Side-chain changes in an antibody Fv modelled against a tetratricopeptide repeat protein

The target is a tetratricopeptide repeat protein from Lysinibacillus, or possibly one domain of it. Its site is a largely helical surface with short stretches of loop, where aromatic side chains lie among acidic and other polar ones.

The target sequence is: MLKNLEQLILSGNFKDAEALYHKIDFQQFHDQLISIAYDNSNILYYTFLHYLLIKEESVELHNLAFSLFVNALTPIEGAYHCALFHAERLVALTNEQDPETLEHLLFLSEVPDKLVSNEKALETCHKILALDPGNKYAKETFKKLAKKK

The starting antibody Fv is: VH: EVQLLESGGGLVQPGGSLRLSCAASGFPFIGILMSWVRQAPGKGLEWVSSILDLGGLTYYADSVKGRFTISRDNSKNTLYLQMNSLRAEDTAVYYCARPDDSSSGGYALNLVWGQGTTVTVSS VL: QAVLTQPASLSASPGASASLTCTLRSGINVGDYGIYWYQQKPGSPPQYLLRYRSDSWKQQGSGVPSRFSGSKDASANAGILLISGLQSEDEADYYCMINDNMQLVFGGGTKLTVL

Folding the sequences together gives this model.
């Protein structure tokens, strides 16, 4: 399954790759895609996710795209910008009500590319803490950023 | 220059517990796969566990499933391994590891290793 | 059945070449995996040497001499680490590794002695 999925994606046979995608549960697909991307940082793995997203948008596929760009595909120039795109879409799809998707923005405020401003990061901390008052990541990020002022 | 520093090792009796820590610095800790790999005295390398960043997804070797729990505190850039129900065969140096690409070619599993912390399980 | 099998030891003379094998068990195919290689000297953590999947998908670790190279022998279902022009400092333990569906799998290691 893993080998066949990779070969189909790398040859651009997304139709047959999609057929395999529908035959396995999402966690299996997630693990297989991340695993093969670690062995071969190829943009086609994301392009297949984009093919799936165009046909049926989902929070799960956007989360996988985000994870792919901050993990296995980080060597691709612009990877964190691509991750930001998916993080912002996730926040919109969840109507800013999911602390986990909001945490993606906090992560991107800490990468060297400075993709999320300190002001946006503080605003995001407030949103997370309103939803999850015990959120340690938001608390520590808030403290870090408040000291810079 | 030290990017990964393990601690928390020691001598413990069978059935006991230990918690290992790995302090990370010099890289974006959140967002990368973090792993524990161990090496028993005079033996080879054995992967123990990995954790994938924001999803909280965890992976374990069969030899430690149900006894060990990997976790991370992203606010402290610290990786943990909670080890319960320790056995003599868990005696090893435990290394913290992460992918690195200080050269071109991508974020492969070019593991960067800490110095290790020693766990001895003995009566 | 171990997933990856390496010979326990190998000896070679200075200036010669050593070919270290990493054989995958039956049921999985070396062509489907990137093979990662690590060197470990006594008292030290392992250090990454190189990875090899194919000639178009390979990578040398930073500071690793070009006399270290990776390849595969498909008929033997094995990854190969070739060390040419052996030097006394190449005496070490060598481990191969694959990523099998988010399970990292190491070989048992080969102790290379340079006589």
């Amino acid at each position: 399954m893993l080998k066949n999925l990779e070969q189909l994606i790398l040859s651009g046979n997304f139709k047959d790759a999609e057929a395999l995608y529908h035959k396995i549960d999402f966690q299996q697909f997630h693990d297989q895609l991340i695993s093969i991307a670690y062995d071969n940082s190829n943009i086609l793995y994301y392009t297949f996710l984009h093919y799936l997203l165009i046909k049926e948008e989902s929070v799960e596929l956007h989360n996988l795209a985000f994870s792919l760009f901050v993990n296995a595909l980080t060597p691709i120039e612009g990877a964190y910008h691509c991750a930001l795109f998916h993080a912002e879409r996730l926040v919109a799809l969840t109507n800013e009500q999911d602390p986990e998707t909001l945490e993606h923005l906090l992560f991107l405020s800490e990468v060297p590319d400075k993709l999320v401003s300190n002001e946006k990061a503080l605003e995001t901390c407030h949103k997370i803490l309103a939803l999850d008052p015990g959120n340690k990541y938001a608390k520590e990020t808030f403290k870090k950023l408040a000291k810079k002022k | 220059e030290v990017q990964l520093l393990e601690s928390g090792g020691g001598l413990v009796q069978p059935g006991g517990s230990l918690r290992l820590s790995c302090a990370a610095s010099g890289f974006p800790f959140i967002g990368i796969l973090m792993s524990w790999v161990r090496q028993a005295p005079g033996k080879g390398l054995e992967w123990v566990s990995s954790i994938l960043d924001l999803g909280g997804l965890t992976y374990y070797a069969d030899s430690v499933k149900g006894r060990f729990t990997i976790s991370r505190d992203n606010s402290k850039n610290t990786l943990y391994l909670q080890m319960n129900s320790l056995r003599a065969e868990d005696t090893a140096v435990y290394y913290c590891a992460r992918p690195d690409d200080s050269s071109s070619g991508g974020y492969a599993l070019n593991l960067v290793w800490g110095q290790g912390t020693t766990v001895t399980v003995s009566s | 059945q171990a997933v990856l099998t390496q010979p326990a030891s190998l000896s070679a003379s200075p200036g010669a070449s050593a070919s270290l094998t990493c054989t995958l068990r039956s049921g999985i195919n070396v062509g489907d995996y990137g093979i990662y290689w690590y060197q470990q000297k006594p008292g030290s953590p392992p250090q990454y040497l190189l990875r090899y999947r194919s000639d178009s998908w390979k990578q040398q670790g930073s500071g690793v001499p070009s006399r270290f190279s990776g390849s595969k022998d498909a008929s033997a279902n094995a990854g190969i680490l070739l060390i040419s022009g052996l030097q006394s400092e190449d005496e070490a333990d060598y481990y191969c590794m694959i990523n099998d569906n988010m399970q990292l799998v190491f070989g048992g290691g080969t102790k290379l002695t340079v006589l």

All structures here are computed, and every verdict on binding is a prediction drawn from a modelled interface, not a measurement. Residues are numbered sequentially along each chain. Each variant is made from, and compared with, the best design so far, called the working design.

The first variant has serine in place of light-chain Trp57, a CDR-L2 residue resting against the target's Asn40, Ser41 and Asn42. In predicted binding it underperforms the working design. No reliable arrangement of the complex emerges, but serine is plausibly too small to cover this loop as the indole ring does.

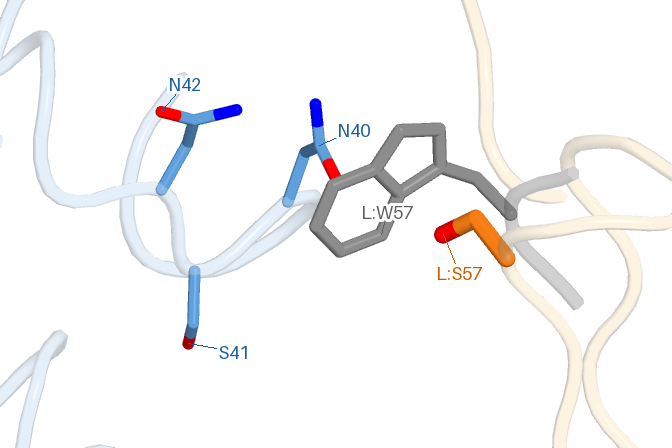
Serine in place of light-chain Trp57 beside target Asn40, Ser41 and Asn42, with the old side chain gray, the new one orange and target residues blue. In every panel, a dashed line is a polar contact in that particular model; the description keeps to bonds found in a majority of the models.

The next pairs serine in place of heavy-chain Gly105, which has no steady target contact in CDR-H3, with glutamine in place of light-chain Arg53, which forms a salt bridge from CDR-L2 to target Glu6. With both changes, affinity is expected to fall sharply. The Fv cannot be placed with confidence, and this pair alone does not show which change is responsible.

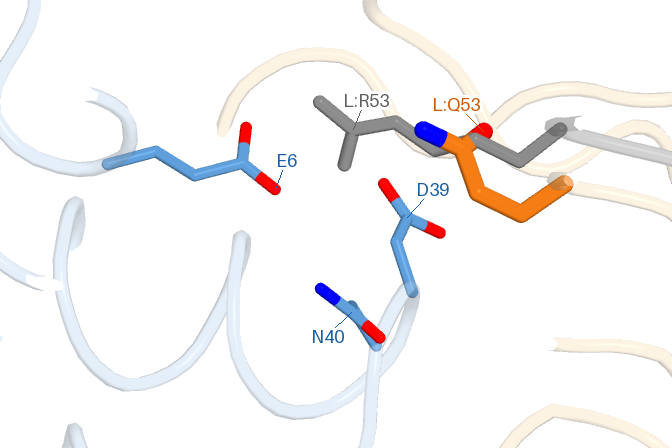
Glutamine in place of light-chain Arg53, near target Glu6, Asp39 and Asn40.

Glutamine in place of light-chain Arg53, the partner of target Glu6, is then tried alone: modelled binding deteriorates greatly. The complex is again uncertain. This change suffices for a large loss, probably because a neutral amide cannot replace a positive charge beside an acidic patch.

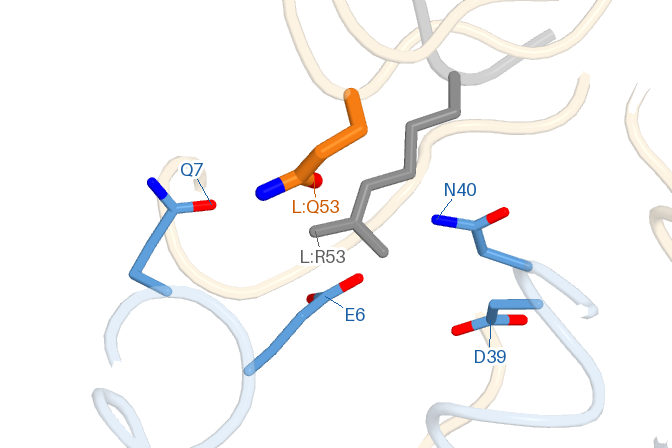
Glutamine in place of light-chain Arg53, with target Glu6, Gln7, Asp39 and Asn40.

A heavy-chain variant has tyrosine in place of Leu52 in CDR-H2 and glycine in place of Tyr107 in CDR-H3. The leucine only grazes target His30, Tyr38 and Asn71, while the old tyrosine lies against target Thr74. Predicted binding strength seems higher, and this becomes the working design. The new tyrosine fits against target His30, Ile34, Ser67 and Asn71, and the glycine lightly meets target Tyr38, Asn71, Ala72 and Pro75. Fuller packing or a more flexible CDR-H3 could account for the gain, but the two are not separated.

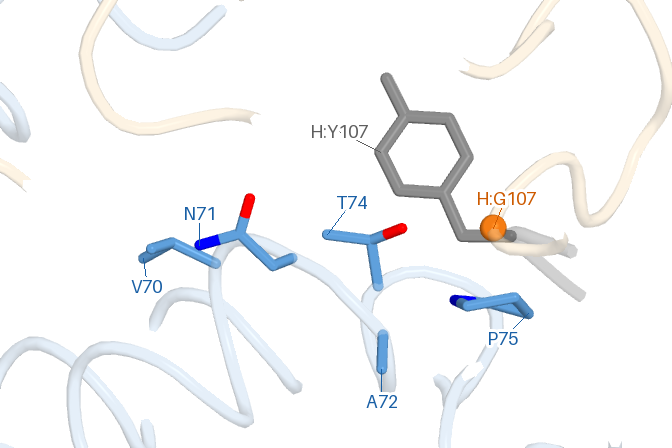
Glycine in place of heavy-chain Tyr107, near target Asn71, Ala72, Thr74 and Pro75.

Glutamate next stands in place of both heavy-chain Pro99 and Gly105, CDR-H3 residues without consistent target contacts. This variant is predicted to underperform the working design by a wide margin. It yields no dependable contacts to explain why, although the added charges may be repelled by the acidic site, or the loop may lose its shape.

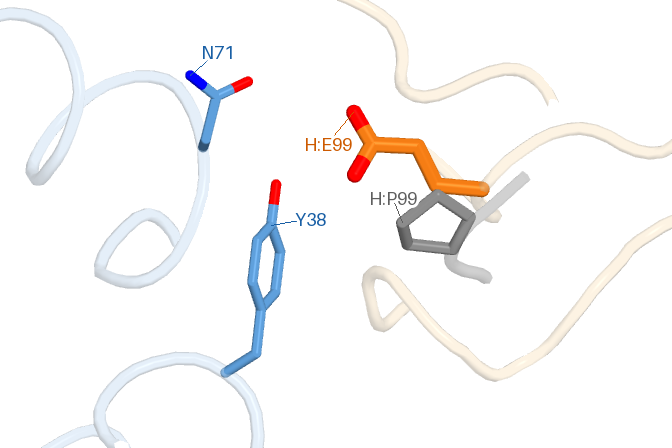
Glutamate in place of heavy-chain Pro99, with target Tyr38 and Asn71.

Tyrosine in place of heavy-chain Leu57 alters a CDR-H2 position that brushes target Gln27 and His30. With this change, affinity is expected to increase, and the tyrosine is carried forward. Its ring settles against the same residues, suggesting that a broader side chain spans the gap to this helix better. Elsewhere, light-chain Arg53 gains a hydrogen bond to the backbone of target Asp39.

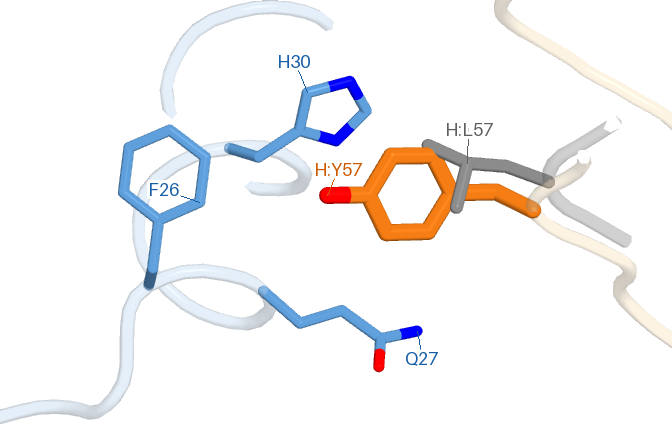
Tyrosine in place of heavy-chain Leu57, beside target Phe26, Gln27 and His30.

Leucine is tried in place of light-chain Trp57, which now covers target Asn40 and Ser41 and hydrogen-bonds to the former. Modelled binding holds about steady, and the tryptophan stays. Leucine keeps only the packing against target Asn40, and light-chain Arg53 loses its new hydrogen bond. Set beside the serine result, this suggests that a reasonably bulky hydrophobic group is enough here.

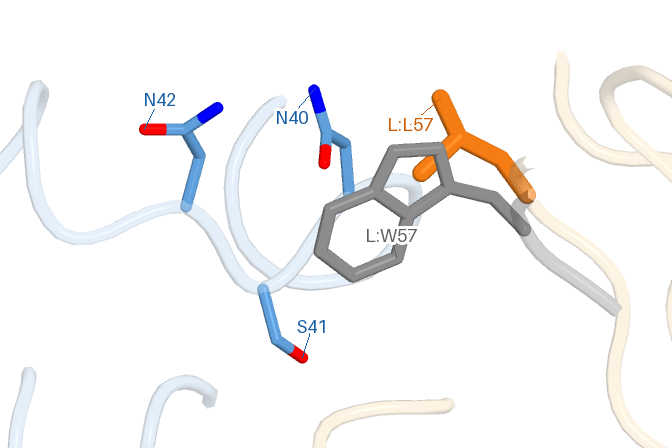
Leucine in place of light-chain Trp57, beside target Asn40, Ser41 and Asn42.

Another variant puts leucine in place of both heavy-chain Gly106 in CDR-H3 and light-chain Tyr33 in CDR-L1. The glycine skims target Thr74 and Pro75, and the tyrosine just reaches target Asp39. Computed binding strength seems level with the working design, so neither change is kept. The heavy-chain leucine sits more fully against its neighbours, while the light-chain contact remains marginal. Either the extra packing adds little or the changes offset each other.

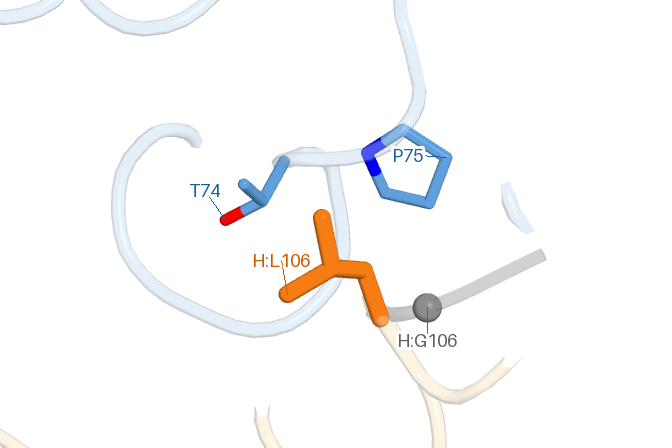
Leucine in place of heavy-chain Gly106, beside target Thr74 and Pro75.

Lysine in place of heavy-chain Phe27 is combined with tyrosine in place of heavy-chain Asp53. The phenylalanine, in CDR-H1, leans on target Phe107 and Pro112, and the aspartate, in CDR-H2, hydrogen-bonds to target Ser67. The variant's predicted binding falls short of the working design's. Lysine finds no lasting partner and tyrosine scarcely reaches target Glu103, so the lost hydrophobic contact, the lost hydrogen bond or both may be responsible.

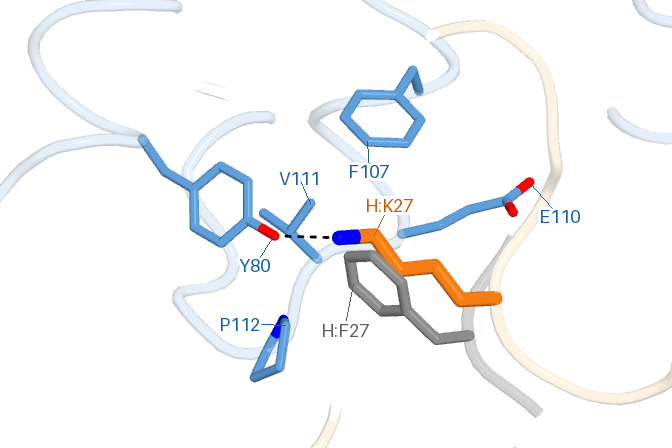
Lysine in place of heavy-chain Phe27, near target Phe107, Glu110 and Pro112.

The following variant has aspartate in place of heavy-chain Leu33, now in light contact with target Tyr38 and Asn71 from CDR-H1, and serine in place of light-chain Asp32, which meets target Lys3 from CDR-L1. Given these changes, affinity is expected to drop steeply. Without a trustworthy model of the complex, the cause stays open: a carboxylate may be costly to bury, or the charge beside the target's lysine may be missed.

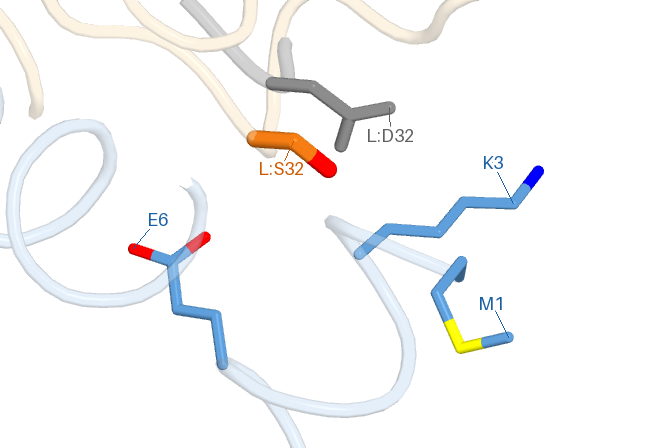
Serine in place of light-chain Asp32, near target Met1, Lys3 and Glu6.

Glycine goes in place of light-chain Tyr36, a CDR-L1 residue hydrogen-bonded to the backbone of target Tyr38. Predicted binding deteriorates relative to the working design. Glycine makes no stable contact, heavy-chain Leu109 leaves target Tyr38, and light-chain Arg53 shifts from target Asp39 to Asn40, although light-chain Met102 gains packing against target Ser35. The tyrosine thus appears to support neighbouring contacts as well as making its own.

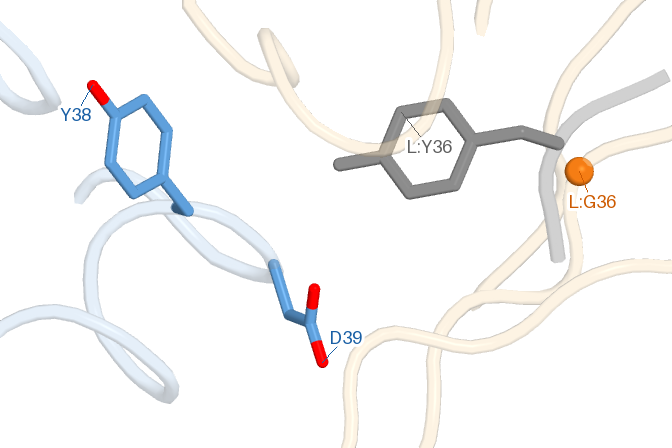
Glycine in place of light-chain Tyr36, beside target Tyr38 and Asp39.

In heavy-chain CDR-H2, leucine returns in place of Tyr52, together with phenylalanine in place of Leu54. The tyrosine contacts target His30, Ile34, Ser67 and Asn71, and the outgoing leucine contacts target His104. Modelled binding strength seems higher, and both changes enter the working design. The phenylalanine nestles among target Phe66, Glu100, Glu103 and His104, and the backbone of heavy-chain Gly55 gains a hydrogen bond to target Glu100. Because the restored leucine makes only faint contacts, the new ring is the likelier source of the gain, though it is not tested alone.

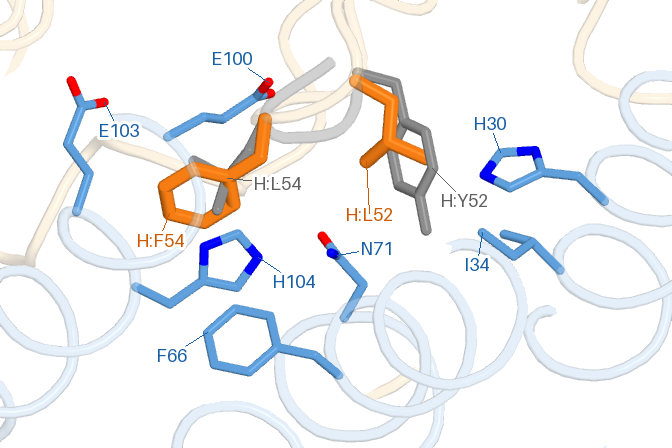
Phenylalanine in place of heavy-chain Leu54 and leucine in place of heavy-chain Tyr52, with target His30, Ile34, Phe66, Glu100 and His104.

Aspartate is put in place of light-chain Asn99, a CDR-L3 residue grazing target Ser35 and Tyr38. The variant's predicted binding parallels that of the working design, which is retained. Aspartate hydrogen-bonds to target Ser35, heavy-chain Phe54 reaches target Phe107, and light-chain Tyr33 meets target Lys3. Light-chain Tyr36, however, loses a hydrogen bond to target Asp39, so gains and losses may cancel.

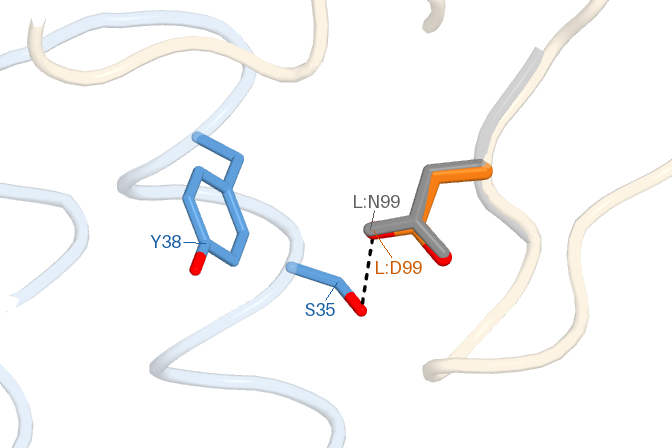
Aspartate in place of light-chain Asn99, beside target Ser35 and Tyr38.

Serine in place of heavy-chain Tyr57 accompanies lysine in place of light-chain Trp57. The tyrosine covers target Gln27 and His30, and the tryptophan covers target Asn40 and Ser41. With both replaced, affinity is expected to decrease greatly. Serine hardly reaches its neighbours, while lysine touches and hydrogen-bonds to target Asn40. Heavy-chain Phe54 and Gly55 lose their contacts with target Glu100, and heavy-chain Gly107 loses a backbone hydrogen bond to target Thr74. New contacts with target Tyr38 and Ser35 apparently do not compensate. Removing both rings may unsettle the wider interface, though the share of each is unknown.

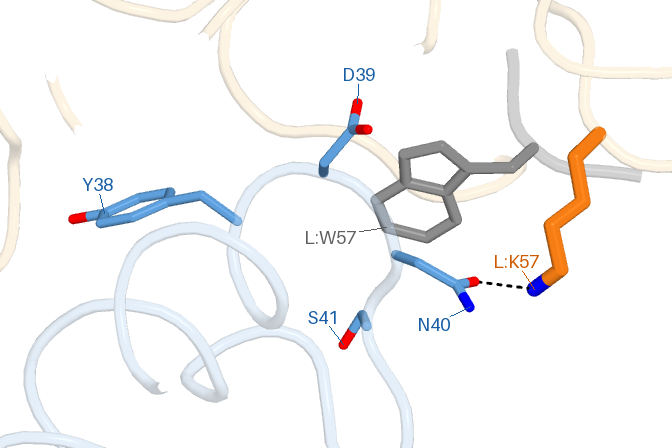
Lysine in place of light-chain Trp57, near target Asp39, Asn40 and Ser41.

Arginine is tried in place of heavy-chain Ala108, a CDR-H3 residue in slight contact with target Tyr38. Computed binding deteriorates against the working design. Arginine lies along target Tyr38 and Pro75 and hydrogen-bonds to target Thr74, and heavy-chain Phe54 gains contact with target Phe107. Yet the hydrogen bonds from heavy-chain Gly107 to target Thr74 and from light-chain Tyr36 to target Asp39 disappear. The long side chain may displace interactions worth more than those it adds.

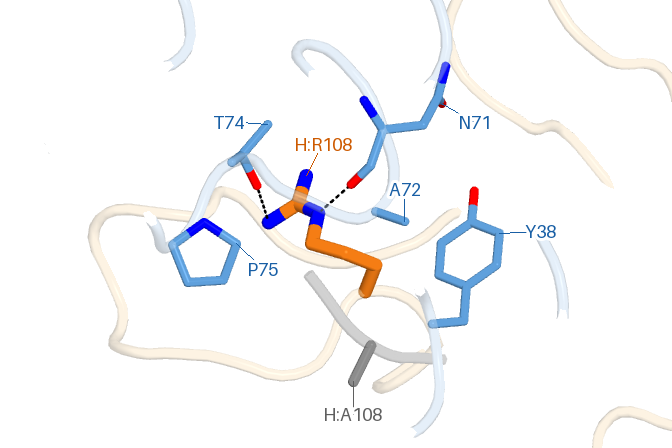
Arginine in place of heavy-chain Ala108, beside target Tyr38, Thr74 and Pro75.

The best design overall differs from the start only in the heavy chain, with phenylalanine in place of Leu54, tyrosine in place of Leu57 and glycine in place of Tyr107. It is predicted to bind far better than the start, through a confidently modelled interface.

Its sequence is: VH: EVQLLESGGGLVQPGGSLRLSCAASGFPFIGILMSWVRQAPGKGLEWVSSILDFGGYTYYADSVKGRFTISRDNSKNTLYLQMNSLRAEDTAVYYCARPDDSSSGGGALNLVWGQGTTVTVSS VL: QAVLTQPASLSASPGASASLTCTLRSGINVGDYGIYWYQQKPGSPPQYLLRYRSDSWKQQGSGVPSRFSGSKDASANAGILLISGLQSEDEADYYCMINDNMQLVFGGGTKLTVL

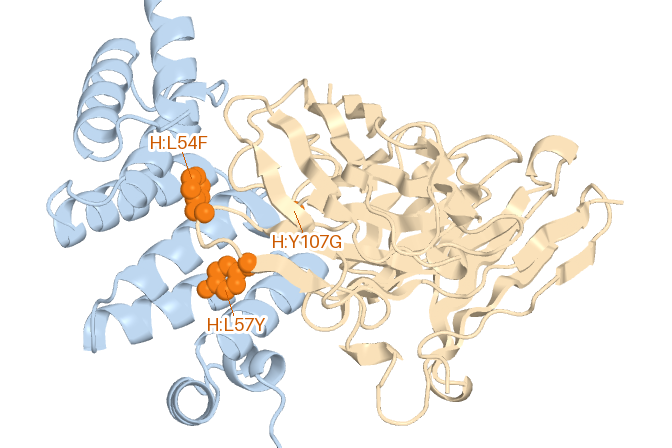
The whole final complex, with the target pale blue, the binder pale orange and the side chains that differ from the start as orange spheres.

For this target, the predictions favor aromatic side chains at heavy-chain positions 54 and 57, facing target Phe66 and His104 and target Gln27 and His30 respectively. They also lean toward small residues at heavy-chain positions 107 and 108, which may let the backbone approach target Thr74. Hydrophobic contacts fill out the modelled interface, with heavy-chain Ile30 and Ile32 on target Phe107 and heavy-chain Leu33 and Leu109 on target Tyr38, though none is tested singly.

On the light chain, they favor arginine at 53 for target Glu6, tyrosine at 36 for target Tyr38 and Asp39, and a bulky hydrophobic residue at 57 over target Asn40. They argue against neutralizing that arginine or stripping those side chains down to serine or glycine. More tentatively, since the evidence comes from paired changes, they argue against adding acidic residues to heavy-chain CDR-H1 or CDR-H3.